# Tuning a minibinder for a bacterial radical SAM enzyme

The target is a radical SAM enzyme from bacteria.

Target sequence: MAHAGLTIFFRKVDASAWLSYKDYVRHISYGLIRANLPLLYTEGFQERILLQTPSALPLGVSSLGEPFFIPTKEPLKIRAEELQPFFSSHEMPVLVLSYKLEPYLSVFQTPKGVLKLQLEKQGLKKVLDEQQLKPWEATKVGIEIISSGQTINLKALTD

Starting minibinder: LSKKEKKKKSKKKFDKARPHLIYVLSGLADVKKRREKNPKKNAKDIKIVSDATEKLKEAAVKLSDDGEPASLKKFLKVLPMADKVLKEMQAKQ

Backbone model:
Amino acid sequence: MAHAGLTIFFRKVDASAWLSYKDYVRHISYGLIRANLPLLYTEGFQERILLQTPSALPLGVSSLGEPFFIPTKEPLKIRAEELQPFFSSHEMPVLVLSYKLEPYLSVFQTPKGVLKLQLEKQGLKKVLDEQQLKPWEATKVGIEIISSGQTINLKALTD
Amino acid sequence: LSKKEKKKKSKKKFDKARPHLIYVLSGLADVKKRREKNPKKNAKDIKIVSDATEKLKEAAVKLSDDGEPASLKKFLKVLPMADKVLKEMQAKQ
């Protein structure tokens, strides 16, 4: 069933590019709790916040914005800047949308050009290996909605 | 491969990388001391740190491919320090 929620793009840059994706998600979760957002939690003995993570990145790959979908108890308007004090500069939010993303391609910038992949279907590590690219040479710089071709350019937000 | 076999393979790869880790830690300590005494340090120091950082990144990626063993966490503590030093040295030239 559809719930109210936010799509928030979080950095994974510099030192945070070298966090495992699981540890990175844990950092994001703690920041969201510290921000005291009206979060939903799992039921059971050990409650965790509900959130939908993007497909994991290989270690060493940077991202200018990892799009998490965070269900909330109620509709919420909040700017990325209001959340930033609760996160490190390497992981801080840079964009907030009041809707869930449609299926998208992840857009990576590399020394050998731009790569566009649907990470649910294509392994980034395999593509990088085929291109003779190291993980730390790739940076996610945006997304492209598959159905419309509409793009979200995260480089403009971090200049 | 079983979970135990993957851990043995990962530990073997770490043992091969261990001399490089020791070399990098020694090299970074030396570069930090020379930088403190002479901030205008030359391209030789930049190359030492750059080469060391590349080897650490390669080792971390290889260990990550086999899982996230405790030894990987040690590599990940050093990588941000080495990268920061390199960026600072490059900016001052």

Nothing here is measured: all structures and effects on binding are a model's predictions.

## Trial 1

Q: Is predicted binding better with arginine in place of the binder's Lys57 (helix 2) and alanine in place of Pro80 (helix 3)? The starting design, our first template, has no reliable pose to read contacts from.

A: No, it's predicted to be worse. The variant also lacks a reliable pose, so contacts offer no explanation.

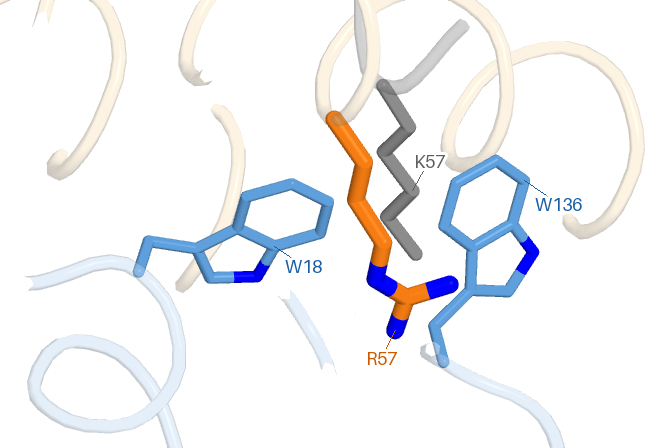
Arginine in place of Lys57 near target Trp18 and Trp136, with the old side chain gray, the new orange and target residues blue. Each close-up shows one of several predicted models, with close polar atoms joined by dashes; the text follows the consensus of the predictions, so the two can differ.

## Trial 2

Q: Does glutamate in place of Ser64 (helix 2), with proline in place of Leu76 (helix 3), give the binder a firmer predicted hold on the target? Neither original residue has assignable contacts.

A: Yes, the predicted hold is far firmer, and this becomes the template. Binder Glu64 rests against target Leu59, while Pro76 makes no consistent contact. The longer side chain at 64 may help seat the binder, though either substitution could be responsible.

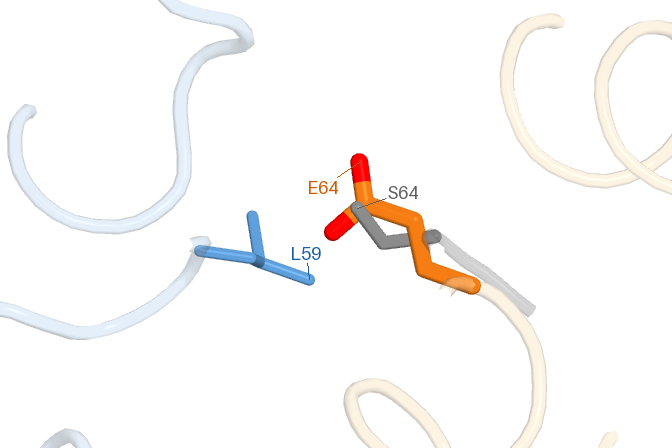
Glutamate in place of Ser64, with target Leu59.

## Trial 3

Q: On binder helix 2, Glu64 touches target Leu59 and Asp65 forms a salt bridge with target Lys125. If I put aspartate in place of Glu64 and lysine in place of Asp65, does computed binding go down?

A: No, predicted binding holds steady, and the template stays. Asp64 still meets target Leu59, and Lys65 pairs with target Asp129. With both charges available nearby, one salt bridge probably stands in for the other.

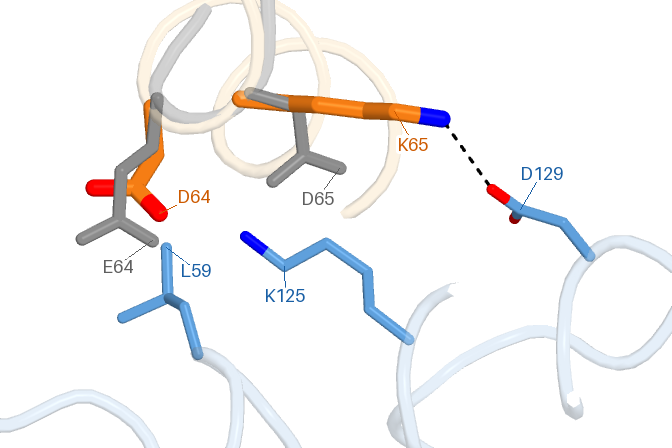
Aspartate in place of Glu64 and lysine in place of Asp65, with target Leu59, Lys125 and Asp129.

## Trial 4

Q: Binder Lys57 lies against target Trp18 and Trp136; its neighbor Glu58 touches that same Trp136 and pairs with target Lys134. Is modelled binding better with glutamine in place of Lys57 and alanine in place of Glu58?

A: No, it's predicted to be worse. Both positions keep their tryptophan contacts, but the salt bridge disappears, as does binder Glu54's hydrogen bond to target Trp136. Those polar losses plausibly explain the decline.

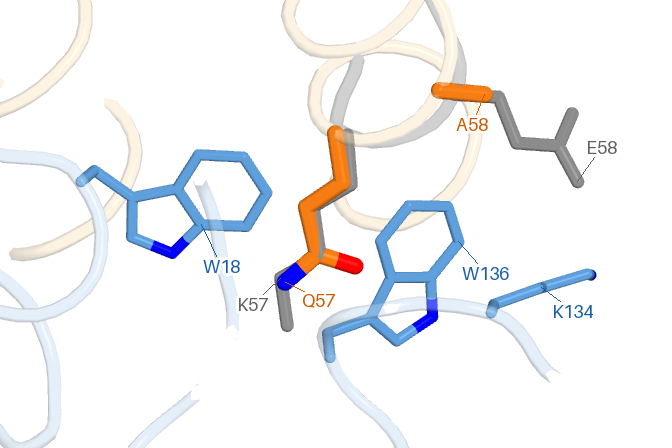
Glutamine in place of Lys57 and alanine in place of Glu58, with target Trp18, Lys134 and Trp136.

## Trial 5

Q: Arg18, on binder helix 1, hydrogen-bonds to the backbone of target Trp18 and touches target Leu19 and Ser20. Is the predicted grip firmer with asparagine in place of Arg18 and tryptophan in place of Lys57, beside the target's tryptophans?

A: No, the modelled grip is far weaker, and no dependable pose emerges. Asparagine may cover too little of the target's loop, or tryptophan may crowd the interface.

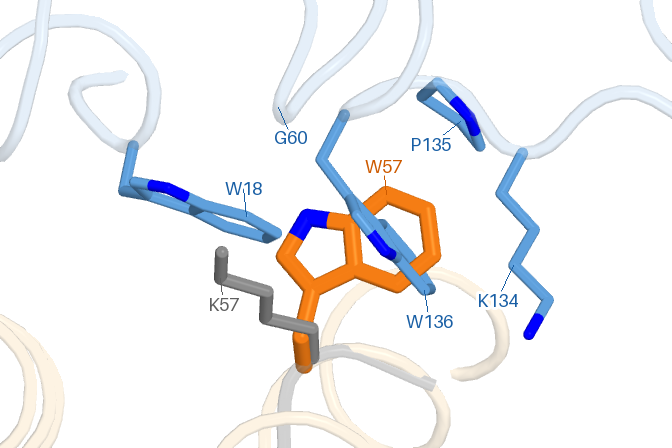
Tryptophan in place of Lys57, overlaid on the template's pose, with target Trp18, Gly60, Lys134, Pro135 and Trp136.

## Trial 6

Q: Ala60, on binder helix 2, only grazes target Trp18 and Leu59. Does computed binding fall with isoleucine in place of Ala60 and glutamine in place of the loop-binding Arg18?

A: No, it's predicted to hold, and the template is unchanged. Gln18 touches target Leu19 and hydrogen-bonds to the target's Asp23 and Ser20 backbone. Ile60 reaches target Trp18, but binder Glu54 loses its hold on target Trp136. Gains and losses seem to cancel.

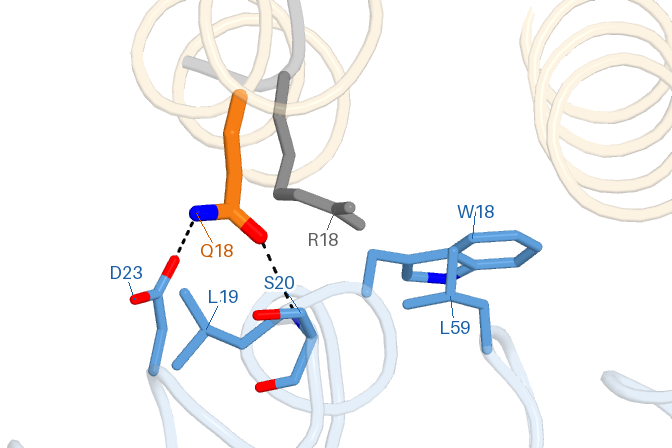
Glutamine in place of Arg18, with target Trp18, Leu19, Ser20, Asp23 and Leu59.

## Trial 7

Q: Is predicted binding better with isoleucine in place of Lys57, which contacts target Trp18 and Trp136, and arginine in place of the scarcely engaged Ala60?

A: Not better; the prediction is about the same, so the template stays. The binder adopts a different pose: Ile57 meets target Ala15, Trp18 and Leu19, while Arg60 pairs with target Asp14 and touches target Ala15 and His90. The new salt bridge may support this alternative fit.

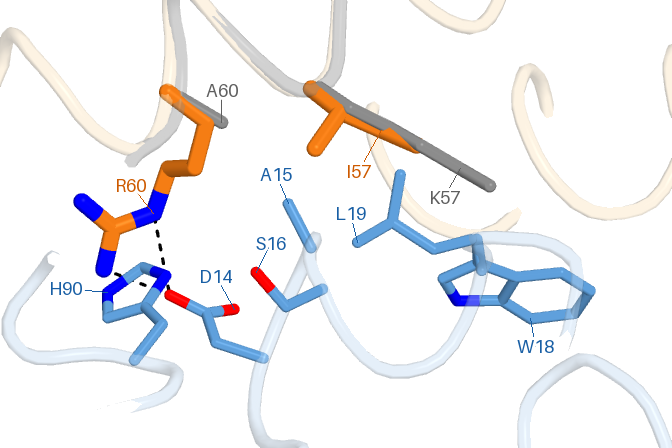
Isoleucine in place of Lys57 and arginine in place of Ala60, the old binder overlaid on the new pose, with target Asp14, Ala15, Ser16, Trp18, Leu19 and His90.

## Trial 8

Q: At those same positions beside target Trp18, are methionine in place of Lys57 and glutamate in place of Ala60 expected to hold the target more firmly?

A: No, far less firmly by prediction, with no trustworthy pose. Removing a positive charge and adding a negative one may be unfavorable near target Asp14, though no contacts confirm this.

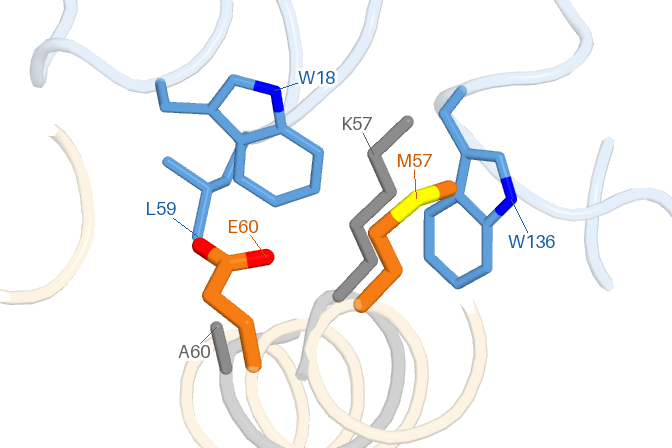
Methionine in place of Lys57 and glutamate in place of Ala60, overlaid on the template's pose, with target Trp18, Leu59 and Trp136.

## Trial 9

Q: Binder Ile22 (helix 1) touches target Trp18 and Leu19, while Val61 (helix 2) nestles against target Trp18, Pro135 and Trp136. Does modelled binding drop with leucine in place of Ile22 and isoleucine in place of Val61?

A: Yes, predicted binding drops. Leu22 keeps the same partners, but Ile61 trades target Trp136 for Leu59. Binder Glu54 also loses target Trp136, although binder Arg18 gains a salt bridge to target Asp23. Even these modest shape changes may nudge helix 2 off that tryptophan.

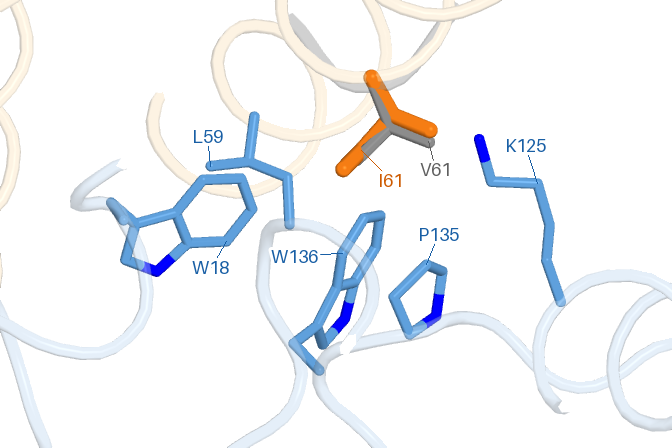
Isoleucine in place of Val61, with target Trp18, Leu59, Lys125, Pro135 and Trp136.

## Trial 10

Q: Is predicted binding better with glycine in place of Glu58, the partner of target Lys134 and Trp136, and valine in place of Ala60, which skims target Trp18 and Leu59?

A: No, computed binding is worse. Val60 leans on target Trp18, but Gly58 has no salt bridge and hardly reaches target Trp136. Those losses, and glycine's tendency to loosen helices, probably outweigh the added packing.

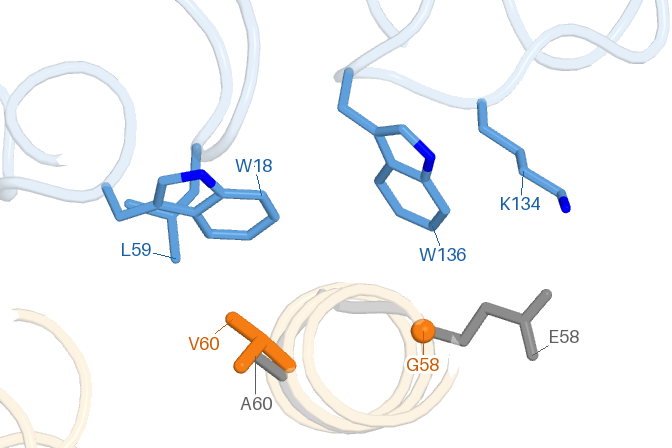
Glycine in place of Glu58 and valine in place of Ala60, with target Trp18, Leu59, Lys134 and Trp136.

## Trial 11

Q: Is the target predicted to be held more firmly with glutamate in place of Arg18, which bonds to its backbone, and lysine in place of Val61, which meets its tryptophans?

A: No, predicted binding is far weaker, and the pose becomes uncertain. Glutamate's side chain cannot donate arginine's hydrogen bond, and lysine brings charge into a hydrophobic patch; either could be costly.

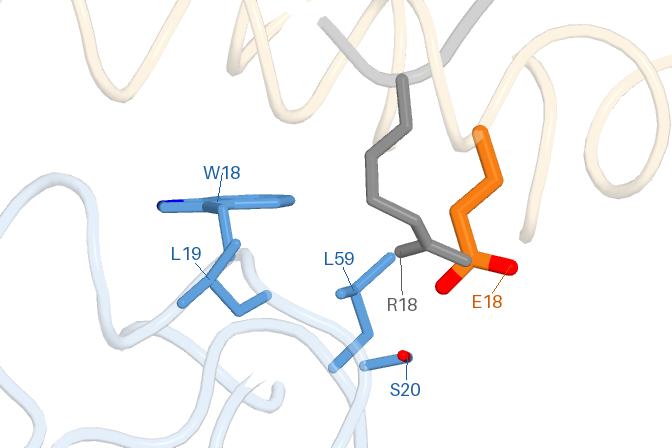
Glutamate in place of Arg18, with target Trp18, Leu19, Ser20 and Leu59.

## Trial 12

Q: Binder Lys57 and Val61 both contact target Trp18 and Trp136. If I introduce phenylalanine in place of Lys57 and leucine in place of Val61, does predicted binding go down?

A: Yes, it drops sharply in the model, leaving no reliable pose. This patch apparently needs a particular shape more than extra hydrophobic bulk.

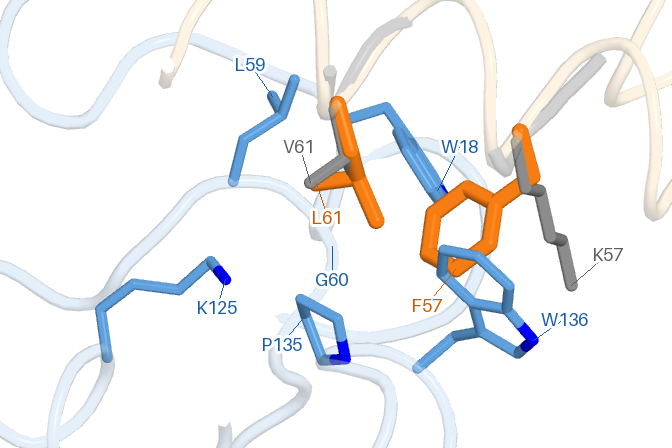
Phenylalanine in place of Lys57 and leucine in place of Val61, overlaid on the template's pose, with target Trp18, Leu59, Gly60, Lys125, Pro135 and Trp136.

## Trial 13

Q: On binder helix 2, Ser50 has no consistent target contact and Glu64 touches target Leu59. Is computed binding better with aspartate in place of Ser50 and asparagine in place of Glu64?

A: Yes, it's predicted to be better, and both substitutions enter the template. Asn64 still touches target Leu59, and Asp50 gains no steady partner, so the contacts don't explain the improvement.

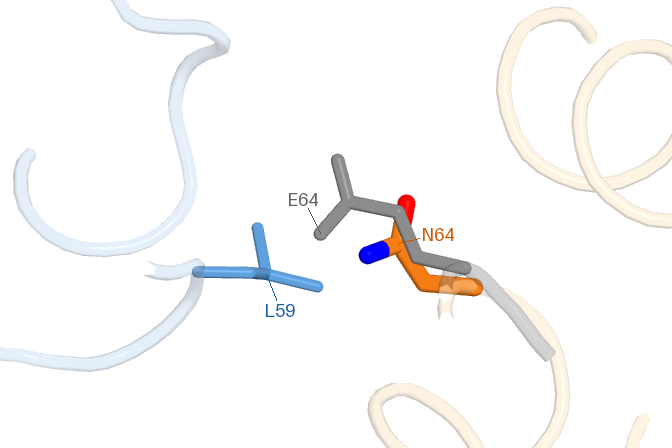
Asparagine in place of Glu64, with target Leu59.

## Trial 14

Q: Binder Ser26 (helix 1) brushes target Ala15, while binder Pro76 has no lasting contact. Do threonine in place of Ser26 and leucine in place of Pro76 give a firmer modelled hold?

A: Yes, a far firmer predicted hold, making this the template. Thr26 still only brushes target Ala15, but binder Ile22 now packs against that alanine. The restored Leu76 has no steady target contact and may stabilize helix 3, since proline disrupts helices. The two effects can't be separated here.

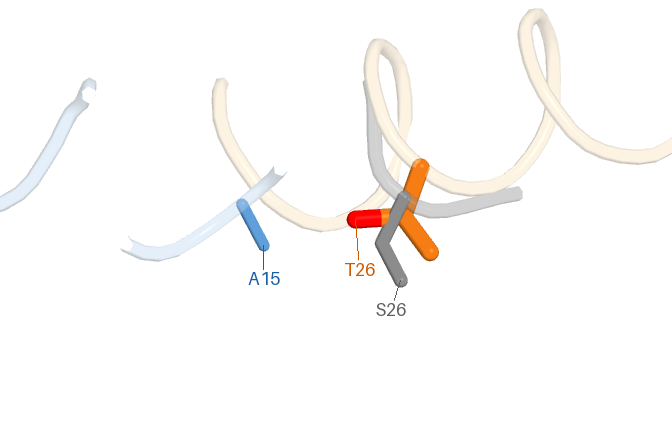
Threonine in place of Ser26, with target Ala15.

## Trial 15

Q: Does computed binding fall with tryptophan in place of both Arg18, along target residues 18 to 20, and Lys57, against target Trp18 and Trp136?

A: Yes, predicted binding falls steeply, and the binder has no well-defined placement. Rigid rings probably fit poorly where long, flexible side chains lie.

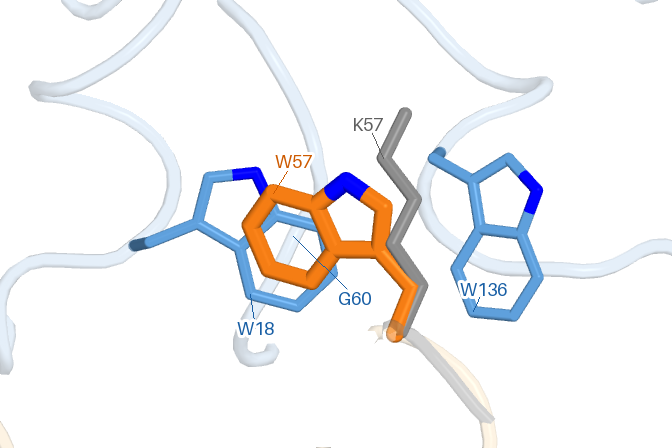
Tryptophan in place of Lys57, overlaid on the template's pose, with target Trp18, Gly60 and Trp136.

## Trial 16

Q: Is modelled binding better with isoleucine in place of Lys57, which spans the target's tryptophan pair, and methionine in place of the lightly touching Ala60?

A: No, it's predicted to be far worse, without a convincing pose. Ile57 is tolerated alongside Arg60 in trial 7, so it may depend on that arginine's salt bridge, though the template also differs.

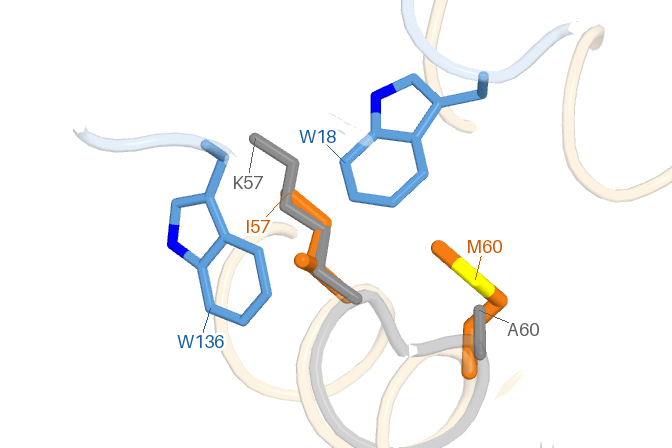
Isoleucine in place of Lys57 and methionine in place of Ala60, with target Trp18 and Trp136.

## Trial 17

Q: Is the predicted grip on the target firmer with asparagine in place of binder Arg18, along the target's loop, and methionine in place of Val61, against target Trp18, Pro135 and Trp136?

A: No, the predicted grip is weaker. Asn18 keeps the backbone hydrogen bond but loses target Leu19 and Ser20. Met61 adds target Leu59, and binder Ala60 settles onto target Trp18. The added contacts apparently don't offset the lost loop packing or methionine's bulk.

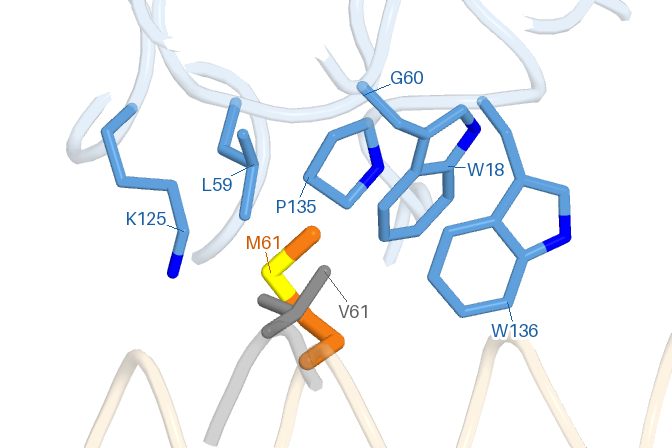
Methionine in place of Val61, with target Trp18, Leu59, Gly60, Lys125, Pro135 and Trp136.

## What this target wants

The best design comes from trial 14. It differs from the start at Thr26, Asp50 and Asn64, and is predicted to bind far better, with a confidently modelled interface.

Final minibinder: LSKKEKKKKSKKKFDKARPHLIYVLTGLADVKKRREKNPKKNAKDIKIVDDATEKLKEAAVKLNDDGEPASLKKFLKVLPMADKVLKEMQAKQ

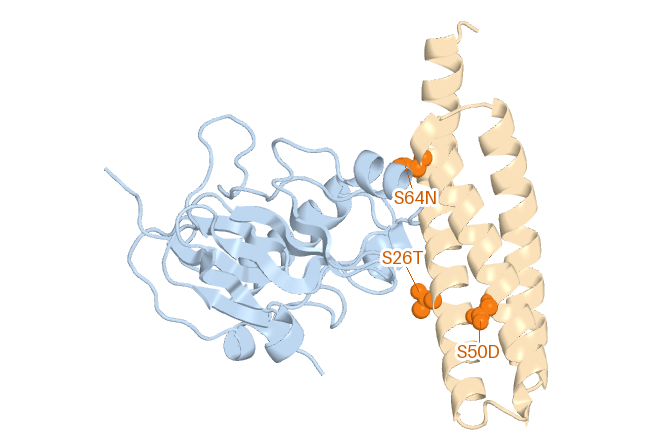
The final complex, with the target pale blue, the binder pale orange and side chains that differ from the start as orange spheres.

The predictions favor two helices fitted around target Trp18 and Trp136. Because substitutions come in pairs, preferences at single positions are inferences.

On binder helix 1, hydrophobic Phe14, Ile22 and Leu25 together cover target Leu59, Ala15, Trp18 and Leu19. Binder position 18 suits a long hydrogen-bond donor that follows the target's loop: arginine, or possibly glutamine.

On helix 2, the predictions favor flexible Lys57 and compact Val61 against the tryptophans. Acidic Glu54 and Glu58 pair with target Lys134 and touch target Trp136. Binder Asn64 meets target Leu59 and Asp65 pairs with target Lys125, though this end tolerates other polar residues.

The predictions argue against aromatic rings at binder position 57, larger or charged residues at 61, removing the acid at 58, and probably proline within helix 3. Extra packing at 60 brings no predicted gain in any pairing tried.